# Designing an antibody against a bacterial cold shock domain

The target is a bacterial cold shock domain-containing protein.

Target sequence: MATSTIRTRGVVKWYDPRKGYGFITRQGAPQVFLHYSKLKSDFVPDIKAGDEVEFLCEQTGKGPVAHNVKLIHH

Starting antibody Fv, numbered sequentially along each chain: VH: QVQLVQSGAEVKKPGSSVKVSCKASGYIFTSARISWVRQAPGQGLEWIGGIFTNSGAANYNAKFQGRVTITVDKSTTTAYMELSSLRSEDTAVYFCARHLLDDDDGGADVWGQGTTVTVSS VL: DIQMTQSPSSLSASVGDRVTITCKASQSVFDFLAWYQQKPGKAPKFLIYADGYRGSGVPDRFSGSGSGTDFTLTISSLQPEDFATYFCQQFFLLFSTFGQGTKLEIK

Here is the predicted structure of the unmutated complex.
């Protein structure tokens, strides 16, 4: 498994607050799996579709997985 | 040091309610999720529910939906589990447990000492 | 709901033995699975994730593996302090579940 040290931005495609997972879309890159355990605690469970996030990306055999996910706050 | 300290043992009558506290210390309370797990005598572990301590959002095992309420008090860094309409089958040891967030795998890395609840007529 | 089924339910072994405990999920939990050890009268203790990440102070004789639906906890050489009950837990869903437990007894 390889986790990037570079933080990436994306937009929450969907997140199911009852199940605790969803996906993030990125421009020009595959969608990224989002699990509740990888969210910064300050933002759980407020995350929803359309939220802009930043995260570290781990490449896995089943696709990219987000780590240390933070909402981008304005 | 990280610690979860639970309230003392309770003896209850059927039909009553119990509220167990779980005082957290040694970490940023809002950085984690607290779950509640029970264990009947001689039995395995049964997940009751959990709460995101920052938002107060709670999730419950459907078996307990309608009878259990999990809450937090951020000012005292304490989580609570209240179980109503008690039955003899609710006799168990009740544990609270901490699940770290922020890139942790989400397992329960710290547990309270347990609270024995005995429901008898 | 995701059911977790452990095998065996109980097991007798000797100090020095290699022991394997399995956990099967009713649907994929990917690798969101944890193992716990519990001694009589005590709270459970986190041991290891399915990906092999061990908890603090957990000896390297404990190893975890598996993904999807089939998971294994292995103790490579049993020590006297390892006689306990072991539980798996899926945390893929917010509605978490435990396996029924595996009691490991001294022969």
């Amino acid at each position: 498994m390889a986790t990037s040290t570079i933080r990436t931005r994306g937009v929450v495609k969907w997140y199911d607050p009852r199940k605790g997972y969803g996906f993030i879309t990125r421009q020009g890159a595959p969608q990224v799996f989002l699990h509740y355990s990888k969210l910064k605690s300050d933002f759980v469970p407020d995350i929803k579709a359309g939220d802009e996030v930043e995260f570290l990306c781990e490449q896995t055999g089943k696709g990219p997985v987000a780590h240390n996910v933070k909402l981008i706050h304005h | 040091q990280v610690q979860l300290v639970q309230s003392g043992a309770e003896v209850k009558k059927p039909g009553s309610s119990v509220k167990v506290s779980c005082k957290a210390s040694g970490y940023i309370f809002t950085s984690a999720r607290i779950s509640w797990v029970r264990q009947a005598p001689g039995q395995g572990l049964e997940w009751i529910g959990g709460i995101f301590t920052n938002s107060g959002a709670a999730n419950y095992n459907a078996k307990f939906q309608g009878r259990v309420t999990i809450t937090v008090d951020k000012s005292t860094t304490t989580a609570y589990m209240e179980l109503s309409s008690l039955r003899s089958e609710d006799t168990a040891v009740y544990f609270c447990a901490r699940h770290l967030l922020d890139d942790d795998d989400g397992g329960a890395d710290v547990w309270g000492q347990g609270t024995t609840v005995t429901v008898s007529s | 709901d995701i059911q977790m089924t452990q095998s065996p339910s109980s097991l007798s072994a000797s100090v020095g033995d290699r022991v394997t405990i399995t956990c099967k999920a009713s649907q994929s939990v990917f690798d969101f699975l944890a193992w716990y050890q519990q001694k009589p009268g005590k709270a459970p203790k986190f041991l290891i994730y399915a990906d092999g990440y061990r908890g603090s102070g957990v000896p390297d004789r404990f190893s975890g593996s598996g993904s999807g639906t089939d998971f294994t906890l292995t103790i490579s050489s049993l020590q006297p302090e390892d006689f306990a009950t072991y539980f798996c837990q899926q945390f893929f869903l917010l509605f978490s579940t435990f396996g029924q437990g595996t009691k490991l007894e001294i022969k």

Every structure and effect described here is a prediction, and none rests on measured binding.

## The heavy-chain and light-chain binding loops

What does heavy-chain F52N + D102E do to the starting design?

Prediction: It is expected to hurt badly. Heavy-chain F52 rests against target Y36 and V44, while heavy-chain D102 hydrogen-bonds to the target backbone from L39 to S41. The variant cannot be placed reliably on the target. Losing the aromatic ring and lengthening the acid could each contribute.

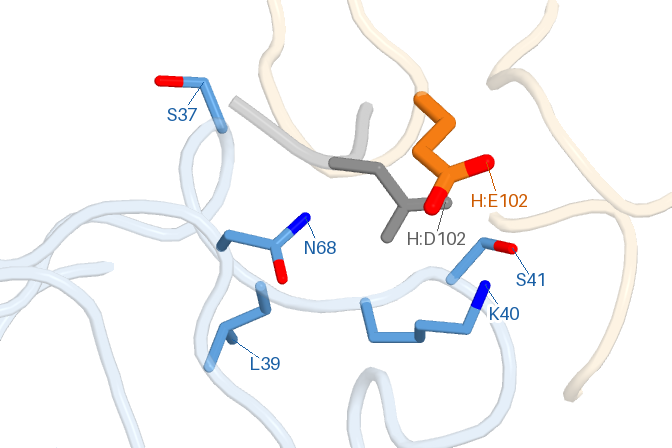
Heavy-chain D102E overlaid on the earlier pose, with the old side chain gray, the new one orange and target residues, including L39, K40 and S41, blue. Dashes in these pictures mark polar contacts in a single prediction; the description keeps to bonds found in a majority of the models.

What about heavy-chain D102E + light-chain F92W?

Prediction: This variant scores below the starting design. Light-chain F92 sits among the rings of target Y21, F33 and H35. Tryptophan may be too bulky there, or glutamate may disturb the heavy-chain backbone bonds, but no dependable pose emerges to settle it.

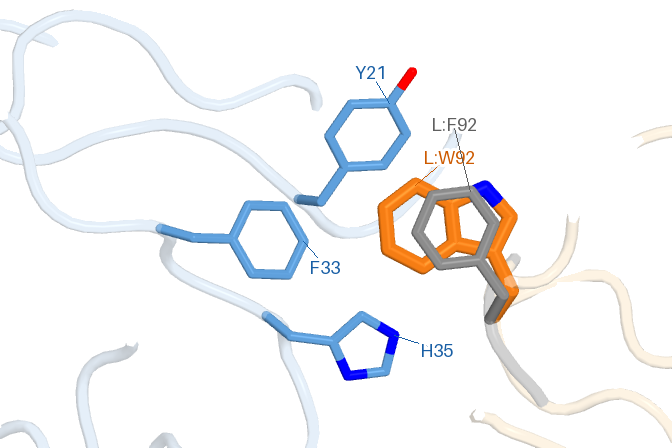
Light-chain F92W beside target Y21, F33 and H35.

How does heavy-chain D105K + light-chain L94Q fare?

Prediction: The pair is predicted to be strongly deleterious. Heavy-chain D105 only grazes target S37 and K38, though a lysine there could repel K38. Light-chain L94 lies against target K19, G20 and Y36, a spot that may not suit a long polar side chain. The new contacts are too uncertain to read.

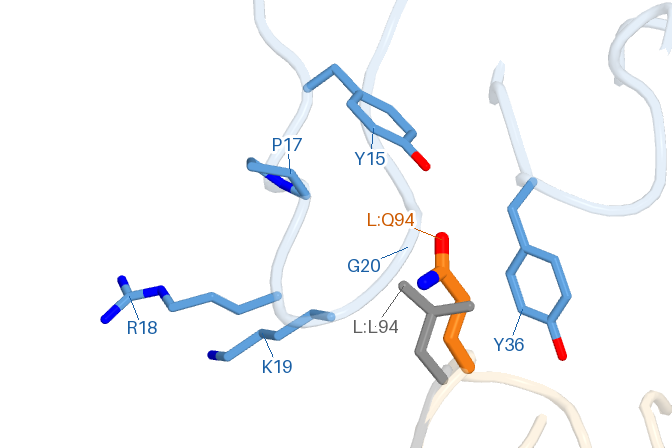
Light-chain L94Q overlaid on the earlier pose, near target K19, G20 and Y36.

What happens with heavy-chain D102H + light-chain F32T?

Prediction: These mutations are expected to hurt. Light-chain F32 in CDR-L1 covers target F33, H35 and K38, probably more surface than threonine can reach. Histidine meanwhile brings a ring to where CDR-H3 meets the target backbone. Without a trustworthy pose, either could be responsible.

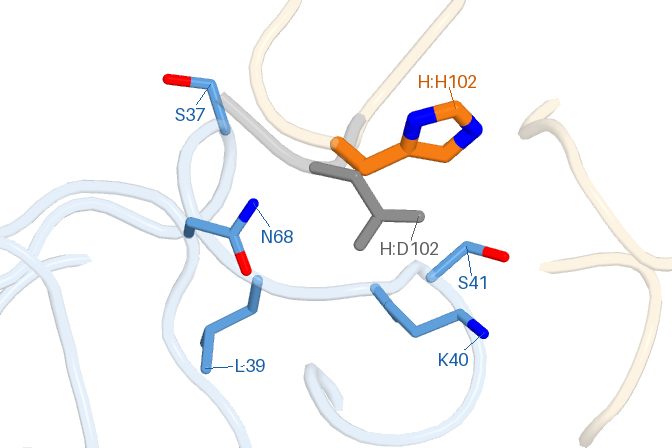
Heavy-chain D102H beside target S37, L39, K40 and S41.

What is the effect of heavy-chain D102G + light-chain F30L?

Prediction: It scores above the start and becomes the best design so far. Heavy-chain G102 gives up the aspartate's bonds to target K40 and S41, keeps the backbone pairing with L39 and extends it to S37 and N68. Having no side chain plausibly lets the loop settle closer, and heavy-chain L101 gains contact with target S37. Light-chain L30 meets target F33, a natural hydrophobic partner, where phenylalanine met K62. Either mutation could supply the gain.

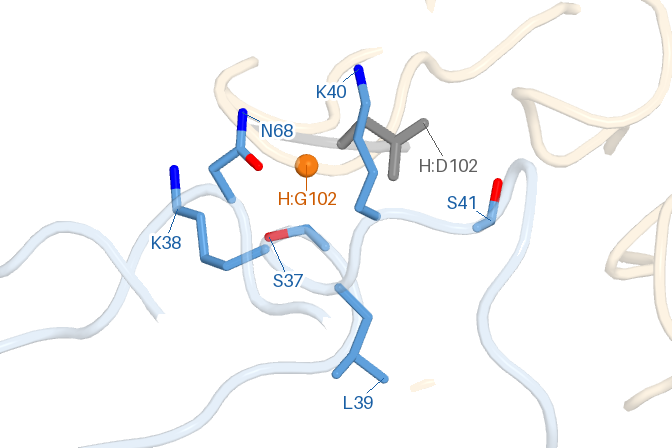
Heavy-chain D102G with target S37, L39 and N68.

## Around target K19, Y36 and S41

Starting from that design, what does heavy-chain S31N + light-chain L93W do?

Prediction: The combination is predicted to be deleterious. Heavy-chain N31 turns a glancing contact with target S41 into a hydrogen bond. However, light-chain L93 touches target K19 and Y21, and tryptophan keeps only K19. A poorer fit of the large ring may outweigh the added bond.

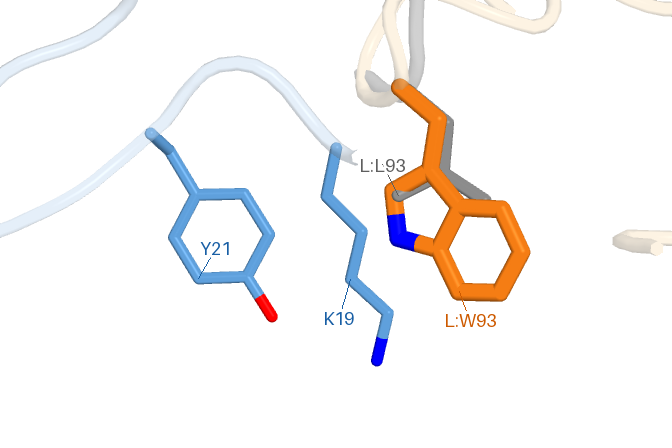
Light-chain L93W next to target K19 and Y21.

How does heavy-chain G106Y + light-chain F91I compare?

Prediction: It is predicted to be neutral and is not kept. The tyrosine leans on target Y36 and S37, where glycine hardly reached S37, but heavy-chain G102 loses its bond to target N68. Light-chain I91 retains the hydrogen bonds to target H35 and Y36. These come from its backbone, which suggests that the ring is dispensable.

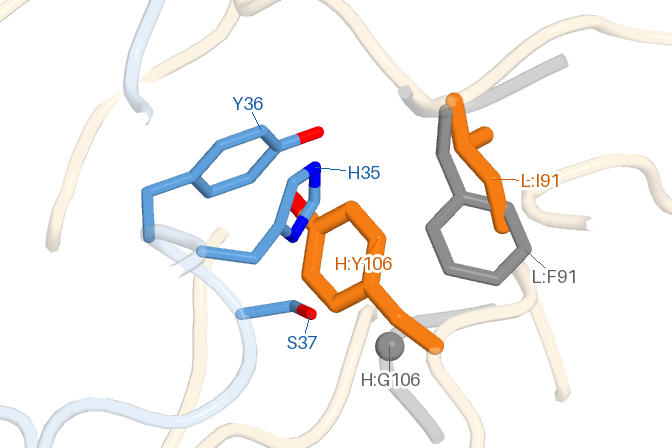
Light-chain F91I + heavy-chain G106Y around target H35, Y36 and S37.

What comes of heavy-chain H99Q + L100R?

Prediction: This pair is expected to help, and both mutations join the best design so far. Heavy-chain H99 has no stable target contact, whereas glutamine touches target Y36 and hydrogen-bonds to it. Heavy-chain R100, like the leucine, only brushes target S37, and the bond from heavy-chain G102 to target N68 is lost. The amide's bond is the visible gain, though arginine could act indirectly on the acidic CDR-H3 loop.

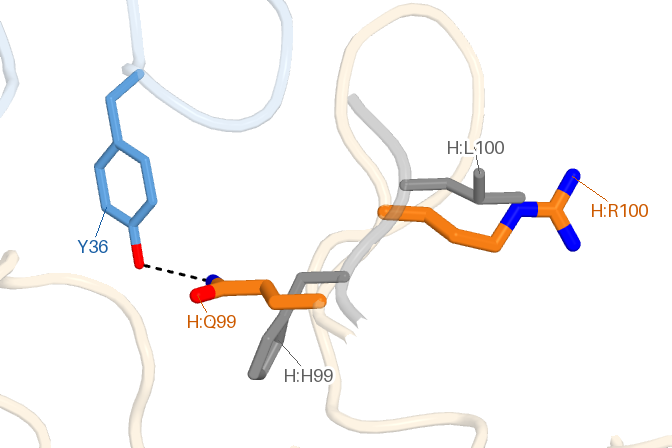
Heavy-chain H99Q + L100R with target Y36.

## CDR-L3 and the target loop at R18 and K19

What does light-chain F32Y + L94P change?

Prediction: The variant scores below the best design so far. Light-chain Y32 keeps the contacts with target F33 and H35. Light-chain P94 adds contact with target R18 but loses the backbone bond to K19, as expected for a residue with no amide hydrogen. Light-chain F91 also loses its bond to target H35, and light-chain L93 leaves target Y21, so proline may distort the loop.

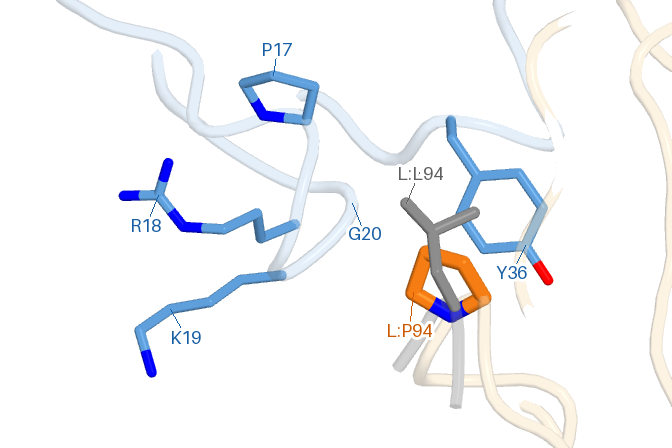
Light-chain L94P against target R18, K19, G20 and Y36.

And heavy-chain D103S + light-chain L94P?

Prediction: Together they are expected to hurt severely. Heavy-chain D103 makes only faint contact with target K38, H67 and N68, and the variant has no reliable pose. Proline again cannot donate a backbone bond to target K19, while removing an acid near K38 may add to the cost.

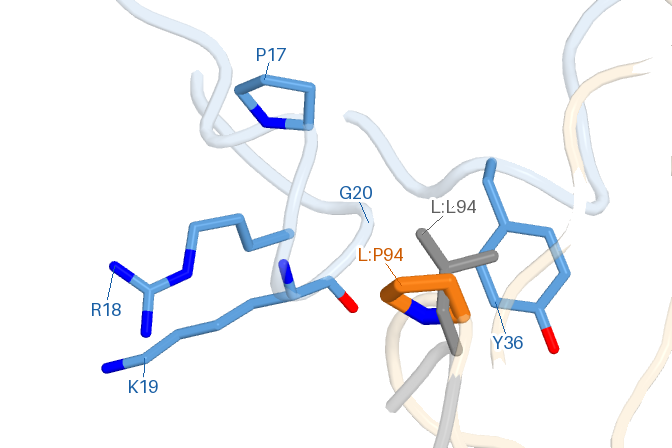
Light-chain L94P overlaid on the earlier pose, near target R18, K19 and Y36.

Where does light-chain F91T + L94T land?

Prediction: It scores above the best design so far and replaces it. Light-chain T91 preserves the backbone bonds to target H35 and Y36. Light-chain T94 gives up leucine's packing against target K19 and G20, but keeps the K19 backbone bond and Y36 contact, and adds a hydrogen bond to the R18 backbone. A short hydroxyl side chain seems to suit this loop, although neither mutation is tested alone.

The heavy chain's contacts shift too. Its S31 and N54 gain bonds to target S41, while its L101 leaves that residue, its F52 leaves target V44 and its Q99 loses the bond to target Y36.

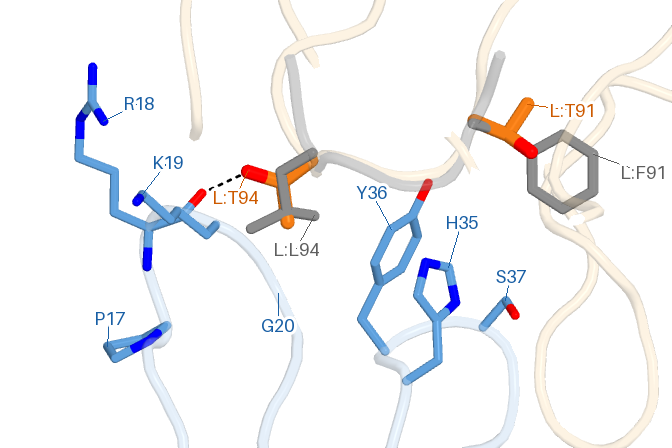
Light-chain F91T + L94T with target R18, K19, H35 and Y36.

## The target's aromatic face and its neighbours

How does the design respond to heavy-chain G102H + light-chain F32H?

Prediction: The change is predicted to be highly deleterious. Heavy-chain G102 pairs with the backbones of target S37, L39 and N68, whereas histidine merely skims S37, probably because its bulk holds the loop away. Light-chain H32 keeps target H35 but loses F33 and K38. The bonds from heavy-chain S31 and N54 to target S41 also disappear.

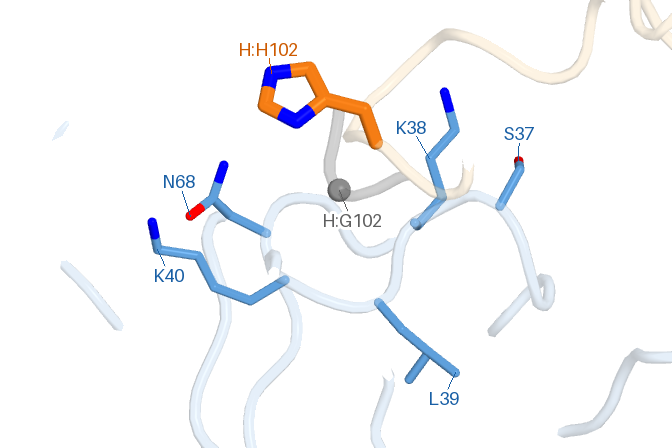
Heavy-chain G102H beside target S37, L39 and N68.

What follows from light-chain L30F + F92M?

Prediction: This variant is expected to hurt. Light-chain L30 rests on target F33, but the restored phenylalanine finds no lasting partner. Light-chain M92 keeps the contact with target Y21 and the backbone bond to H35, and also reaches F33. That may not make up for losing the leucine's contact, or the one between light-chain F32 and target K38.

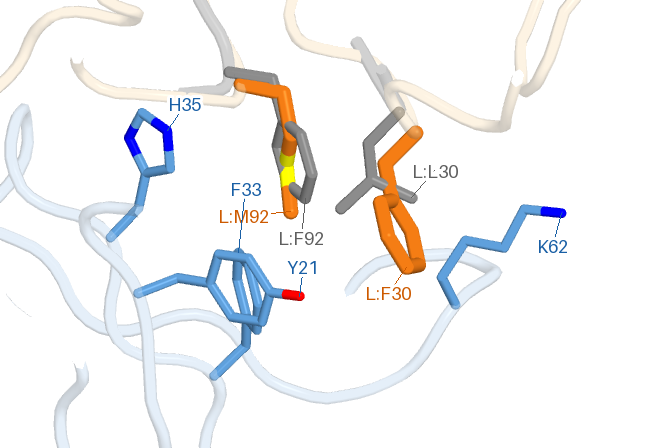
Light-chain L30F + F92M with target Y21, F33, H35 and K62.

How about light-chain F92L + L93D?

Prediction: It scores below the best design so far. Light-chain L92 holds on to target Y21 and H35 and adds F33. Light-chain D93 loses leucine's packing against target K19 and forms no salt bridge in return, suggesting that this lysine is better met with a nonpolar side chain. Light-chain F32 and F95 also lose their respective contacts with target K38 and R18.

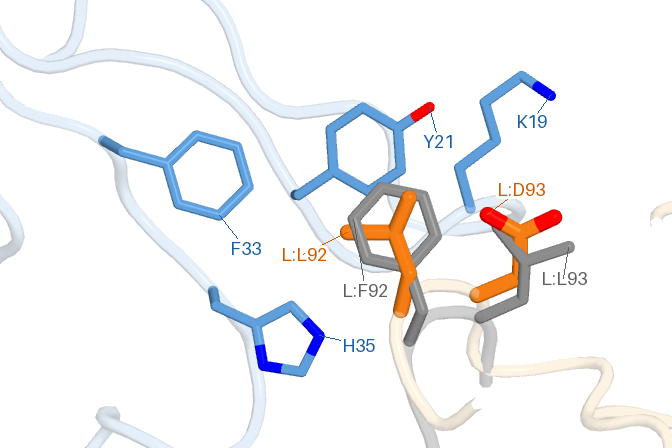
Light-chain F92L + L93D near target K19, Y21, F33 and H35.

What does heavy-chain Q99N + light-chain L30I do?

Prediction: It scores about level with the best design so far, which stays in place. Heavy-chain Q99 by now only grazes target Y36, so the shorter asparagine has little contact to lose. Light-chain I30 sits on target F33 as leucine does, suggesting that either branched hydrophobic side chain serves.

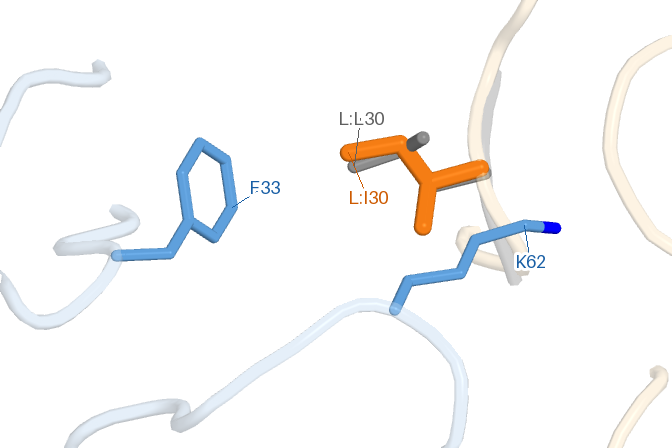
Light-chain L30I beside target F33 and K62.

## Around target R18, K38 and H67

What is the result of heavy-chain D103L + light-chain F95Y?

Prediction: The pair is predicted to be deleterious. Heavy-chain D103 touches target H67 and hydrogen-bonds to it, while leucine instead bonds through its backbone to target K38. Light-chain Y95 keeps the contact with target R18 and adds a hydrogen bond, and the heavy chain gains packing against target S41, V44 and P45. Losing the acid may outweigh these gains, but the contacts do not clearly explain the result.

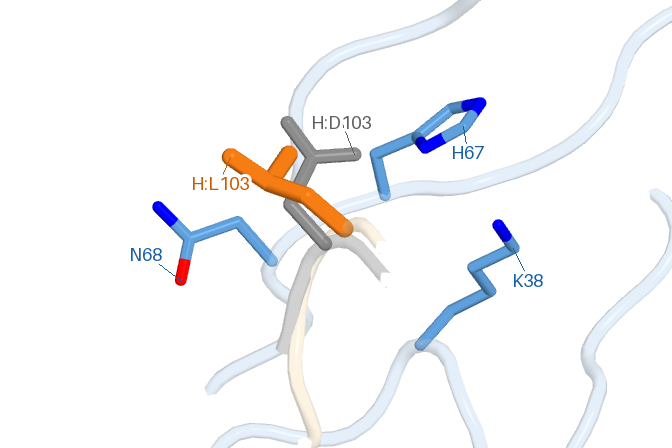
Heavy-chain D103L with target K38, H67 and N68.

How does light-chain F32N + T94F turn out?

Prediction: It scores far below the best design so far. Asparagine removes the ring that spans target F33, H35 and K38. Phenylalanine removes the hydroxyl that bonds to target R18 and may crowd that loop. Both explanations are tentative, since the variant's position on the target is uncertain.

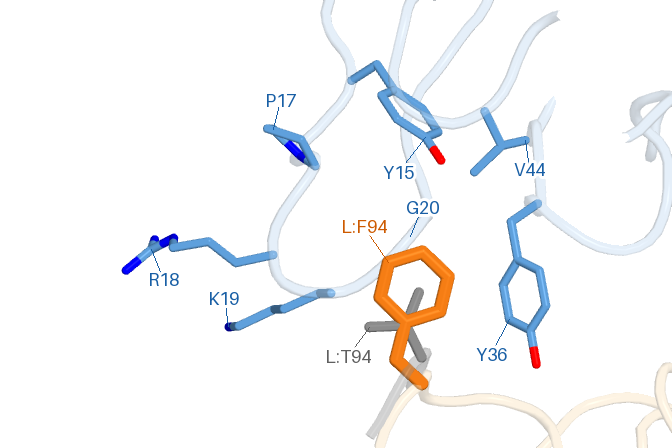
Light-chain T94F near target R18, K19, G20 and Y36.

What happens with light-chain F32Y + F95R?

Prediction: These mutations are predicted to be neutral and are not carried forward. Light-chain Y32 keeps target F33 and H35 but loses K38, and light-chain R95 gives up the contact with target R18. Light-chain F92 gains packing against target H35, which may offset those losses.

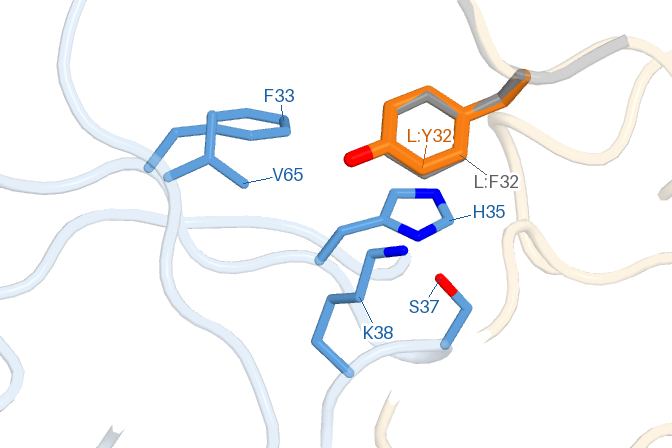
Light-chain F32Y beside target F33, H35 and K38.

## The interface as a whole

The best design overall carries heavy-chain H99Q + L100R + D102G and light-chain F30L + F91T + L94T. It scores far above the start, and its interface is predicted with confidence.

Final sequence: VH: QVQLVQSGAEVKKPGSSVKVSCKASGYIFTSARISWVRQAPGQGLEWIGGIFTNSGAANYNAKFQGRVTITVDKSTTTAYMELSSLRSEDTAVYFCARQRLGDDDGGADVWGQGTTVTVSS VL: DIQMTQSPSSLSASVGDRVTITCKASQSVLDFLAWYQQKPGKAPKFLIYADGYRGSGVPDRFSGSGSGTDFTLTISSLQPEDFATYFCQQTFLTFSTFGQGTKLEIK

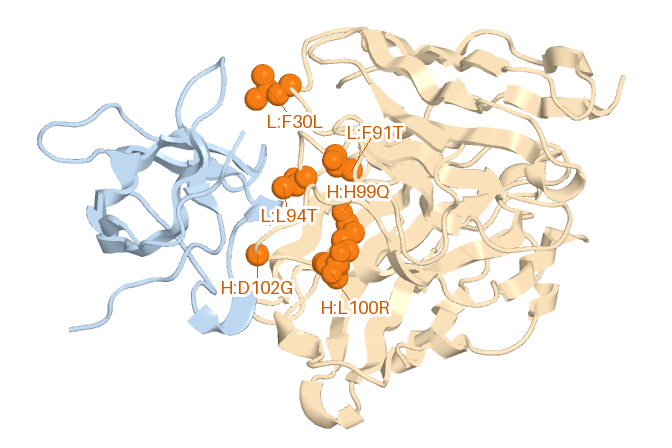
The final complex, with the target pale blue, the binder pale orange and side chains that differ from the start as orange spheres.

Because mutations come in pairs, the preferences at each position are inferences. On the heavy chain, the predictions favor glycine at 102, where CDR-H3 pairs with the backbones of target S37, L39 and N68. They also favor keeping the nearby acids: heavy-chain D103 bonds to target H67, and heavy-chain D105 forms a salt bridge with target K38. Heavy-chain F52 and L101 give target Y36 hydrophobic cover, while heavy-chain T30, S31 and N54 hydrogen-bond to target S41.

On the light chain, the predictions favor a branched aliphatic residue at 30 and phenylalanine at 32 and 92, facing target Y21, F33 and H35. Tyrosine may be tolerated at light-chain 32. Light-chain 91 works through its backbone and accepts several side chains, 93 suits leucine against target K19, and 94 suits threonine, which bonds to the target loop through both side chain and backbone.

The predictions argue against glutamate or histidine at heavy-chain 102, smaller polar residues at light-chain 32, tryptophan or aspartate at light-chain 93, and proline, glutamine or phenylalanine at light-chain 94. Overall, they favor small residues where the binder meets the target's backbone and hydrophobic ones over its exposed rings.